# Side-chain swaps in a minibinder against Pal

A tyrosine on a helix of Pal, the bacterial peptidoglycan-associated lipoprotein, lies where two helices of a 93-residue minibinder meet the target. Every structure and every effect on binding described here comes from computation, and none from experiment.

Target sequence: MLDTVYFDFDQSYIREDQTAALERNLAWMRQNPNAPIRIEGHCDERGTEEYNLALGDRRADAVRSWMIDHGVDASRMQSVSKGEVEPADPGHDESAWAKNRRAEFLVLE

Starting binder: GIEELAEELEKELKEKFKKEFEKVKGDPELEKFFKFVEEHHLEELKKLAKEYPDDPEALRKIFRSRLEEALATSEQYRRKRRREERRRRRRRR

A model of the two together, with the target as the first chain:
């Protein structure tokens, strides 16, 4: 099971409290060397769709770059932005928005 | 002190967002959003100054990093729009 990584509003840097999740995902990927991965970047609803597509790209790229820096072959990973259009929680408050500001790891095939 | 640094960083934020407003002038949805983003980062600066009252280097580093991230996202968005506008012009031919 691959863990989700969360972000602060309007940010794509990886918070230190999220590195444990990344390390668990790294361990999983090392144990499953033939599994191709999609990293999806997501945003909360605030802003425009086009802006949030760009922010989601940055979030997915930050996570992908972290994995590359820790030895994962770049060819195993694609990064994709979903912007604001696939919320984990469709609510309109900080509790929902915090859940939506995220990067998800999806196993392909 | 930390209060003087916070005033310096507030000025830096406002100056950079003034430049961003000029780049999105004429797009009322983005203008409204960037005003909200500016206000958000001003409030976050106040919170960070309280979290790091005796560590001005941490305050400066963390806040500037967050500001750089926001500005980079804006630049990436504008680059994507220019590419899409060029593609639309070419297809209309």
């Amino acid at each position: 099971m691959l863990d989700t990584v969360y972000f602060d509003f309007d940010q794509s840097y990886i918070r230190e409290d999220q590195t444990a999740a990344l390390e668990r995902n790294l361990a999983w990927m090392r144990q499953n060397p033939n599994a191709p991965i999609r990293i999806e970047g997501h945003c909360d609803e605030r802003g425009t769709e086009e802006y949030n597509l760009a922010l989601g790209d940055r979030r997915a790229d930050a996570v992908r770059s972290w994995m590359i820096d820790h030895g994962v072959d770049a060819s195993r990973m694609q990064s994709v932005s979903k912007g604001e259009v696939e919320p984990a929680d469709p609510g309109h408050d900080e509790s929902a928005w915090a859940k939506n500001r995220r990067a998800e790891f999806l196993v392909l095939e | 002190g930390i209060e003087e640094l916070a005033e310096e960083l507030e000025k830096e934020l406002k100056e950079k967002f003034k430049k961003e407003f000029e780049k999105v002038k004429g797009d009322p949805e983005l203008e409204k959003f960037f005003k909200f983003v500016e206000e958000h980062h001003l409030e976050e600066l106040k919170k960070l100054a309280k979290e790091y009252p005796d560590d001005p280097e941490a305050l400066r580093k963390i806040f500037r990093s967050r500001l750089e991230e926001a500005l980079a996202t804006s630049e990436q968005y504008r680059r994507k729009r220019r590419r899409e506008e060029r593609r639309r012009r070419r297809r209309r031919r």

That tyrosine is Pal's Y51. Binder helix 2 touches it and covers the target loop residues F9, D10, R46, G47 and T48. Binder helix 3 runs along Pal's helical stretch from E50 to R58 and reaches the loop at Q11, S12 and Y13. Each mutant is compared with its parent, the best design so far.

## T73→V

T73→V in the binder: likely a poorer binder than the parent, by prediction. This helix 3 threonine rests against Pal's Y51, A54, L55 and R58, and hydrogen-bonds to R58. Valine is nearly the same size but has no hydroxyl, and the mutant cannot be placed reliably on the target. The polar group probably matters, and T73 stays.

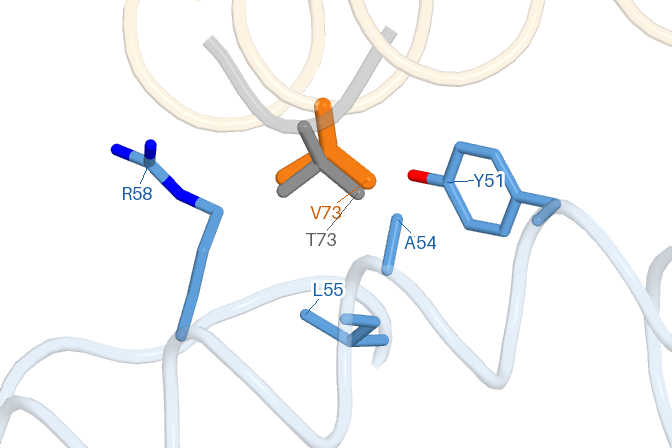
T73→V beside Pal's Y51, A54, L55 and R58, with the old side chain gray, the new one orange and target residues blue. Here and below, any dashes link polar atoms that lie close in one sampled model; only those that persist from model to model count as bonds in the text.

## F33→I

Predicted binding after F33→I is worse than that of the parent. From helix 2, the phenyl ring lies among Pal's F9, R46, G47 and Y51, linking two loops with the helix. The mutant has no dependable bound model, but a shorter, branched side chain plausibly cannot span that space.

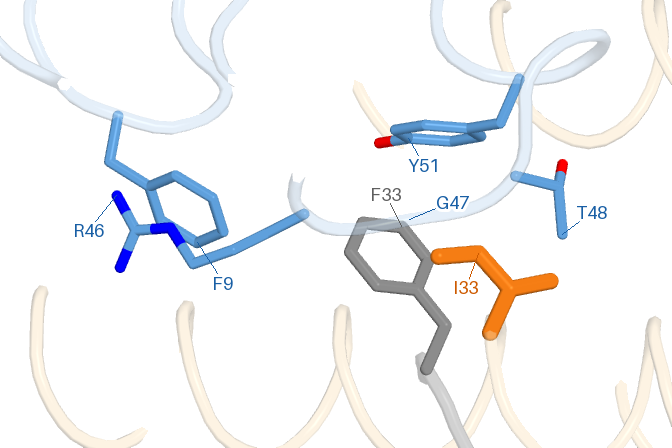
F33→I among Pal's F9, R46, G47, T48 and Y51.

## A70→N

If A70→N is tested, it is expected to come out behind the parent. The helix 3 alanine only grazes Pal's D10 and Y51, and with asparagine the docking becomes uncertain. Such light contacts explain little, though there may be no room for a larger, polar group.

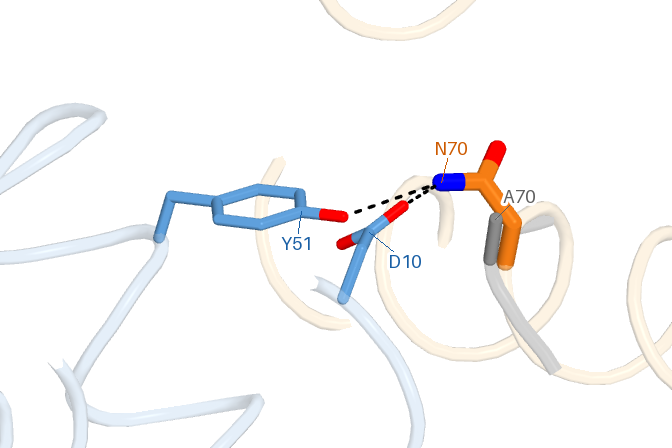
A70→N near Pal's D10 and Y51.

## R66→L

I'd call R66→L a predicted loser for binding Pal. This helix 3 arginine lies against the target's Q11 and Y13, hydrogen-bonding to Y13 and making a backbone hydrogen bond with Q11. The mutant finds no well-defined placement. Leucine offers hydrophobic bulk, so the loss may reflect arginine's reach and polar tip.

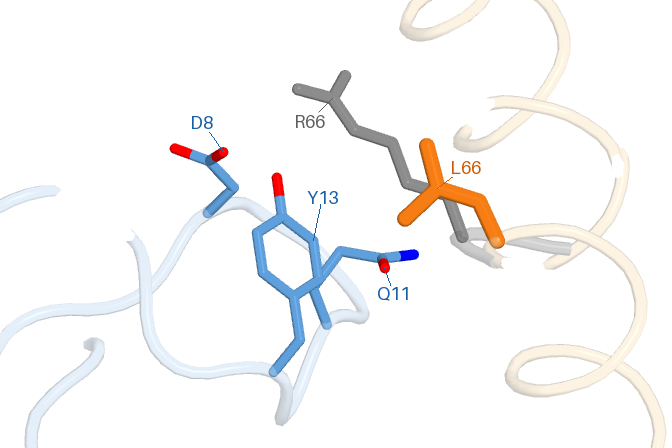
R66→L laid onto the parent's pose, with Pal's D8, Q11 and Y13.

## V37→F

V37→F in the binder: modelled as a poorer binder than the parent. On helix 2, valine sits against Pal's F9 and D10. A phenyl ring may crowd that loop, although the mutant complex is too uncertain to show a clash.

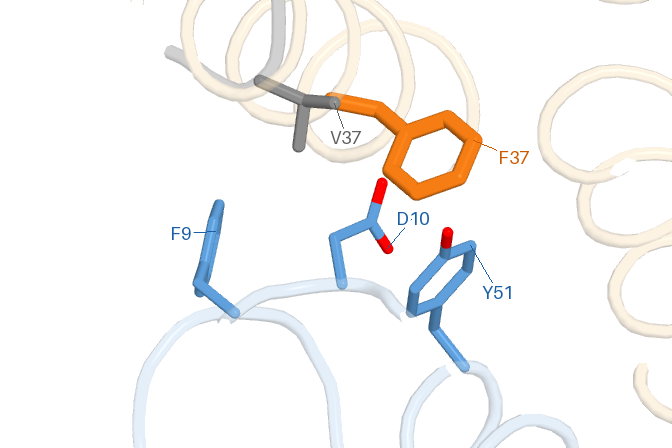
V37→F superposed on the parent's pose, beside Pal's F9, D10 and Y51.

## E69→N and Q76→V

Computed binding after E69→N and Q76→V is on par with that of the parent. Both positions are on helix 3. E69 hydrogen-bonds to Pal's S12 and forms a salt bridge with R58. N69 gives up the charge pair but nestles against the target's Q11, S12 and Y13. It keeps the S12 bond, adds bonds to the backbone of S12 and Y13, and makes a backbone hydrogen bond with R58.

V76 retains glutamine's contact with Pal's A54 and also meets R58, while the binder's K80 gains packing against A54 and D57. These gains may offset the lost salt bridge, but the two swaps cannot be judged separately. Neither is carried forward.

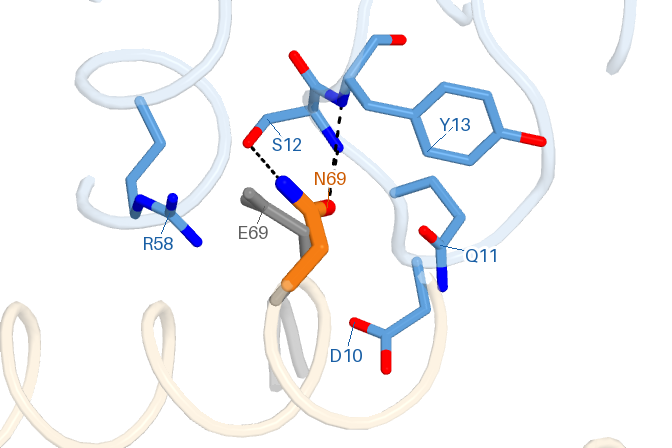
E69→N with Pal's D10, Q11, S12, Y13 and R58.

## F36→V and S74→Q

If F36→V and S74→Q are tested together, they are predicted to come out ahead of the parent. On helix 2, F36 touches Pal's F9 and R46, whereas valine keeps only F9. On helix 3, S74 scarcely reaches Pal's Y51, and the longer glutamine lies against it.

Elsewhere, the binder's Q76 gains a hydrogen bond to the target's R58, while R66 stops packing against Pal's Q11 and T73 against A54. Fuller coverage of Y51 is a plausible benefit, but neither swap can take the credit alone. Both enter the new parent.

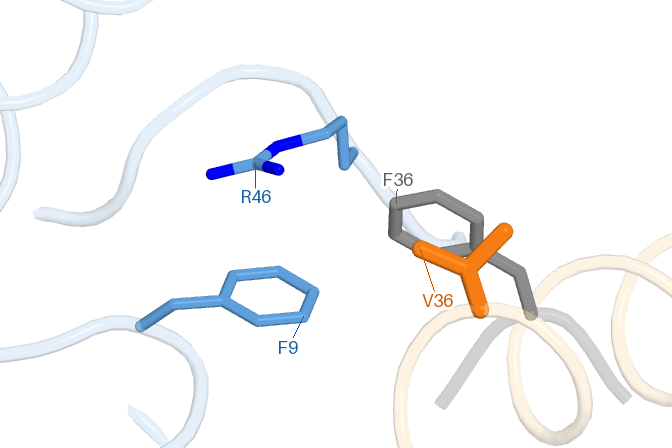
F36→V beside Pal's F9 and R46.

## R66→G

I'd call R66→G a heavy loser for predicted binding. The parent's arginine still lies along Pal's Y13 and hydrogen-bonds to it, alongside the backbone bond with Q11. Glycine removes the side chain altogether and may also loosen helix 3. No convincing bound arrangement emerges.

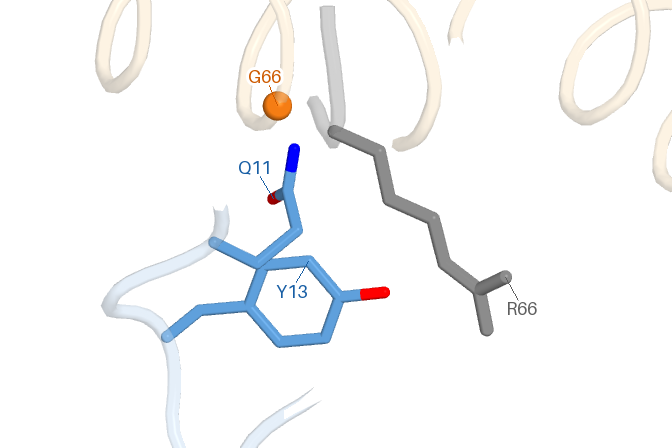
R66→G beside Pal's Q11 and Y13.

## R66→Y

R66→Y in the binder: expected to be a far poorer binder than the parent. Tyrosine could in principle both pack and hydrogen-bond at Pal's Y13, yet the mutant's position on the target is unresolved. Together with leucine and glycine, this suggests a need for arginine's flexible length and charged end.

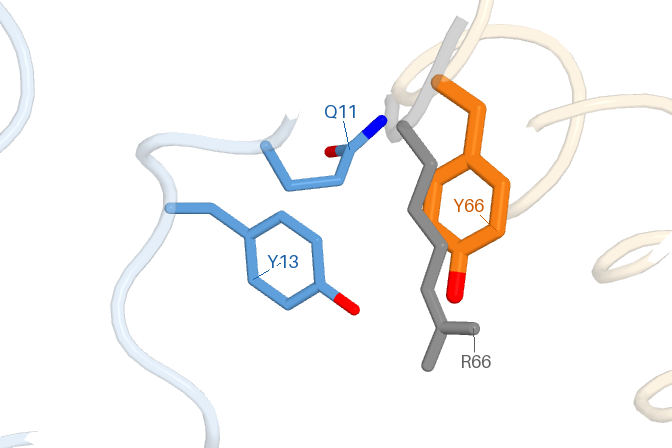
R66→Y overlaid on the parent's pose, with Pal's Q11 and Y13.

## Q76→V

Modelled binding after Q76→V alone is worse than that of the parent. Here glutamine both touches Pal's R58 and hydrogen-bonds to it. Valine meets A54 and R58 but cannot make that bond, and the added nonpolar contact apparently does not compensate. Q76 stays.

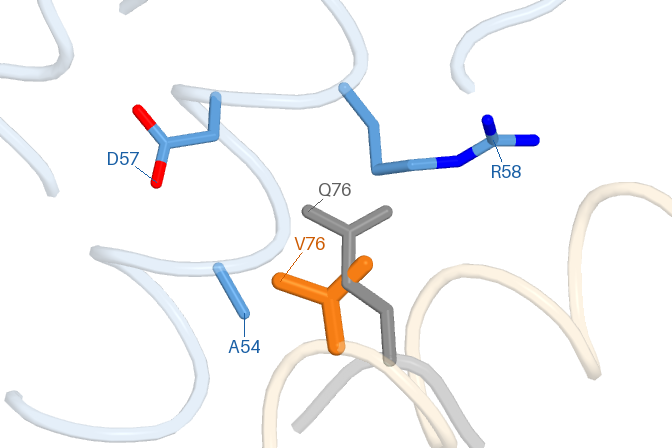
Q76→V near Pal's A54, D57 and R58.

## T73→M

If T73→M is tested, the prediction puts it far behind the parent. Threonine fits against Pal's Y51, L55 and R58, with its hydrogen bond to R58. Methionine lacks the hydroxyl, as valine does, and its length probably overfills the spot. The modelled complex is too unreliable to confirm this.

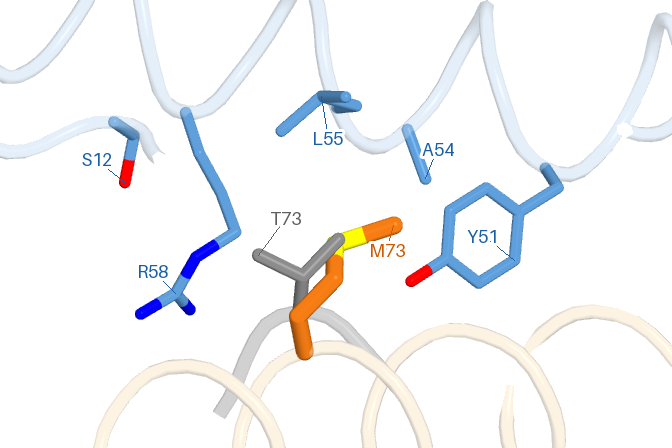
T73→M among Pal's S12, Y51, A54, L55 and R58.

## K80→Q

I'd call K80→Q a predicted winner for binding Pal. Farther along helix 3, lysine forms a salt bridge with the target's D57. Glutamine hydrogen-bonds to the same aspartate and also settles against A54. Salt bridges near solvent often contribute little, so a neutral donor with closer packing may be the better trade. Q80 joins the parent.

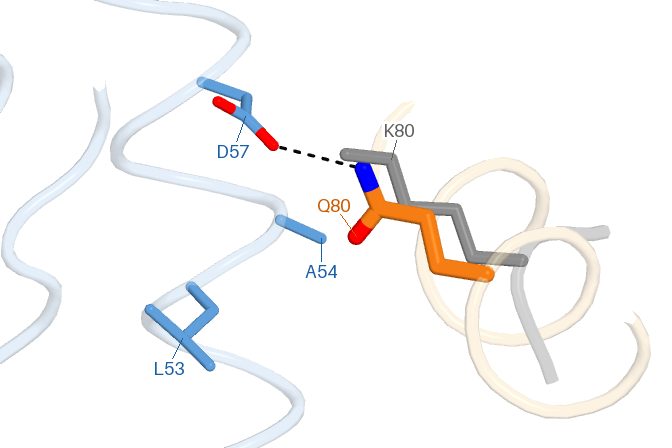
K80→Q beside Pal's L53, A54 and D57.

## F33→Y and T73→E

F33→Y with T73→E in the binder: computed to be a far poorer binder than the parent. Both original residues touch Pal's Y51, with F33 also reaching the F9 and R46 loops and T73 bonding to R58. One swap adds a hydroxyl and the other puts a long, charged side chain into a packed position. The mutant has no trustworthy docking, and either swap could be responsible.

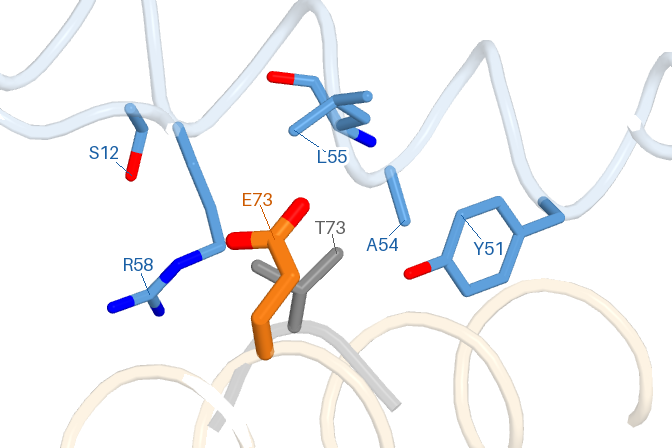
T73→E laid onto the parent's pose, among Pal's S12, Y51, A54, L55 and R58.

## F33→V

Predicted binding after F33→V is far worse than that of the parent. As with isoleucine, the binder has no clear seat on the target. Valine is smaller still and presumably cannot replace the ring's contacts with Pal's F9, R46, G47 and Y51.

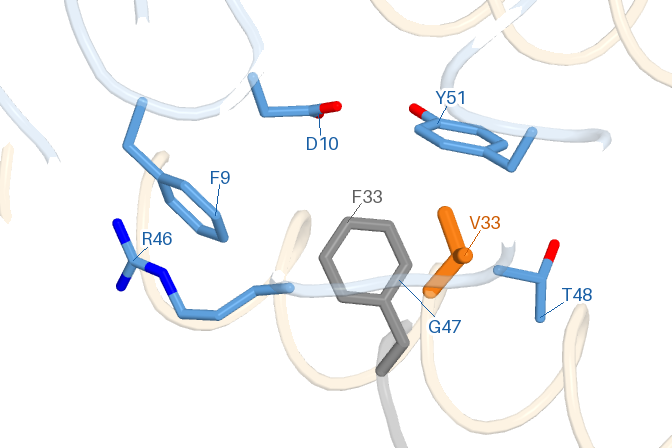
F33→V superposed on the parent's pose, with Pal's F9, D10, R46, G47, T48 and Y51.

## E69→D

If E69→D is tested, it is expected to come out ahead of the parent. Aspartate preserves glutamate's hydrogen bond to Pal's S12 and its salt bridge with R58. One methylene shorter, it also rests against S12 and bonds to the backbone of S12 and Y13.

It thus seems to combine asparagine's fit to the loop with glutamate's charge. The binder's Q76 loses its hydrogen bond to Pal's R58, so that bond appears dispensable in this setting. D69 is carried forward.

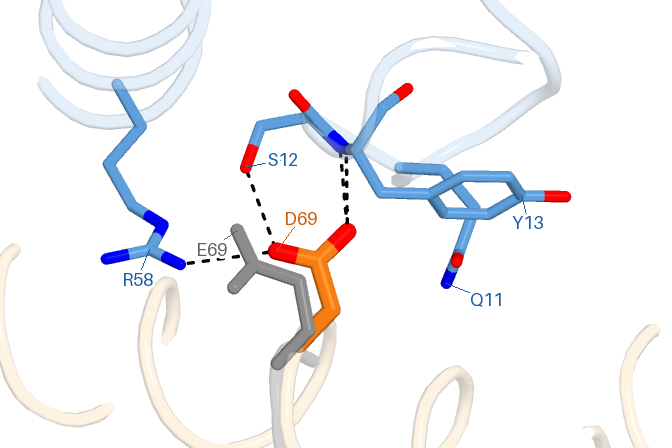
E69→D with Pal's Q11, S12, Y13 and R58.

## F33→Y and Q80→E

I'd call F33→Y with Q80→E a loser for modelled binding. Y33 keeps the ring's contacts with Pal's F9, R46, G47 and Y51 and adds a hydrogen bond to D10. E80 loses glutamine's packing against the target's A54 and its bond to D57, placing a negative charge near that aspartate instead.

Repulsion is the simplest explanation, although a cost from tyrosine cannot be excluded. Since Y33 can dock here, T73→E looks the likelier cause of the earlier pair's large drop. The parent is unchanged.

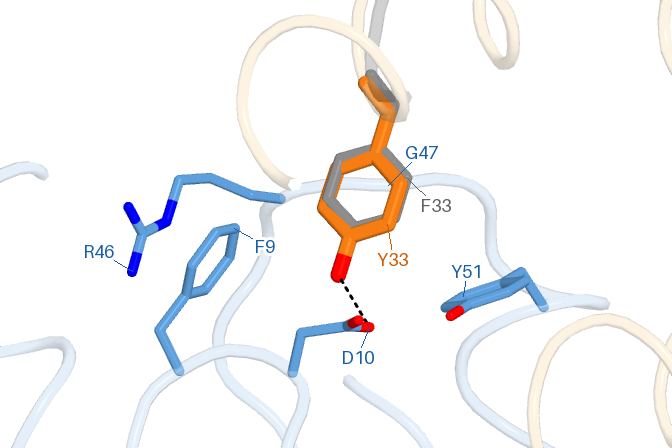
F33→Y among Pal's F9, D10, R46, G47 and Y51.

## D69→S

D69→S in the binder: predicted to be a far poorer binder than the parent. Serine still hydrogen-bonds to Pal's S12, but the packing there, the bonds to the loop backbone and the R58 salt bridge all disappear. Glutamate offers the salt bridge, asparagine the backbone bonds and aspartate both. Serine offers neither, which may explain the size of the loss.

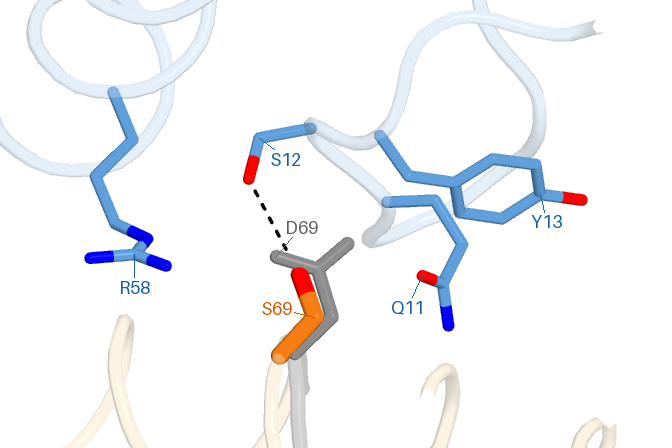
D69→S beside Pal's Q11, S12, Y13 and R58.

## F33→M

Computed binding after F33→M is far worse than that of the parent. Methionine holds on to Pal's G47 and Y51 but lets go of F9 and R46. Its helix 2 neighbours also lose contact, F34 with the target's Y51 and V37 with F9.

New hydrogen bonds, from the binder's H41 to Pal's D10 and from Y77 to E50, do not rescue the mutant, nor does renewed packing of R66 against Pal's Q11. The flat ring probably helps seat this whole stretch of helix, and F33 stays.

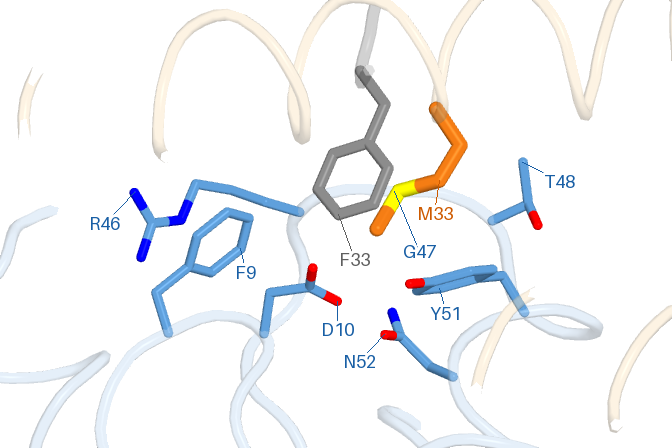
F33→M among Pal's F9, D10, R46, G47, T48 and Y51.

## The design with F36→V, E69→D, S74→Q and K80→Q

The best design carries these four swaps. It is predicted to bind far better than the starting binder, and its interface is modelled with confidence.

Final binder: GIEELAEELEKELKEKFKKEFEKVKGDPELEKFFKVVEEHHLEELKKLAKEYPDDPEALRKIFRSRLEDALATQEQYRRQRRREERRRRRRRR

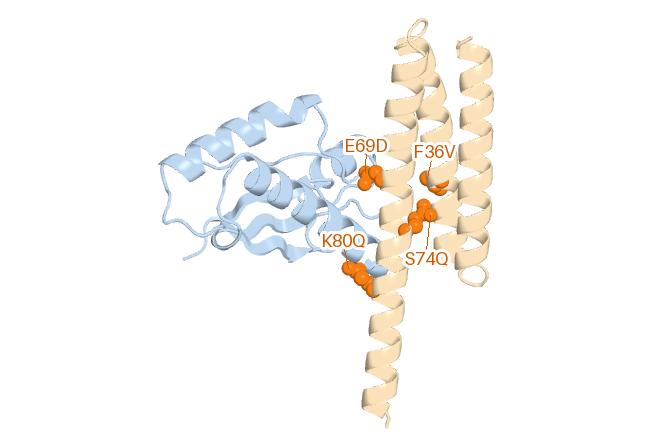
The whole final complex, with Pal pale blue, the binder pale orange and the side chains that differ from the start as orange spheres.

## What Pal wants from a binder

The predictions favor close packing around Pal's Y51 from both binder helices. Helix 2 supplies an aromatic ring at position 33, with phenylalanine the best supported, to connect Y51 with the target's F9, R46 and G47. Valine suits position 37 beside Pal's F9. Valine at 36 and glutamine at 74 are favored as a pair, with their separate effects unknown.

On helix 3, the predictions favor polar side chains of the proper length: arginine at 66 for Pal's Y13, aspartate at 69 for the S12–Y13 backbone and R58, and threonine at 73 to fit against Y51 and L55 while bonding to R58. Glutamine is preferred at 76 beside the target's R58, and at 80 against A54 and D57.

The models argue against aliphatic replacements at binder position 33, extra bulk at 37, 70 or 73, and giving up the arginine at 66, the hydroxyl at 73 or the aspartate at 69. A negative charge facing Pal's D57 is probably also best avoided.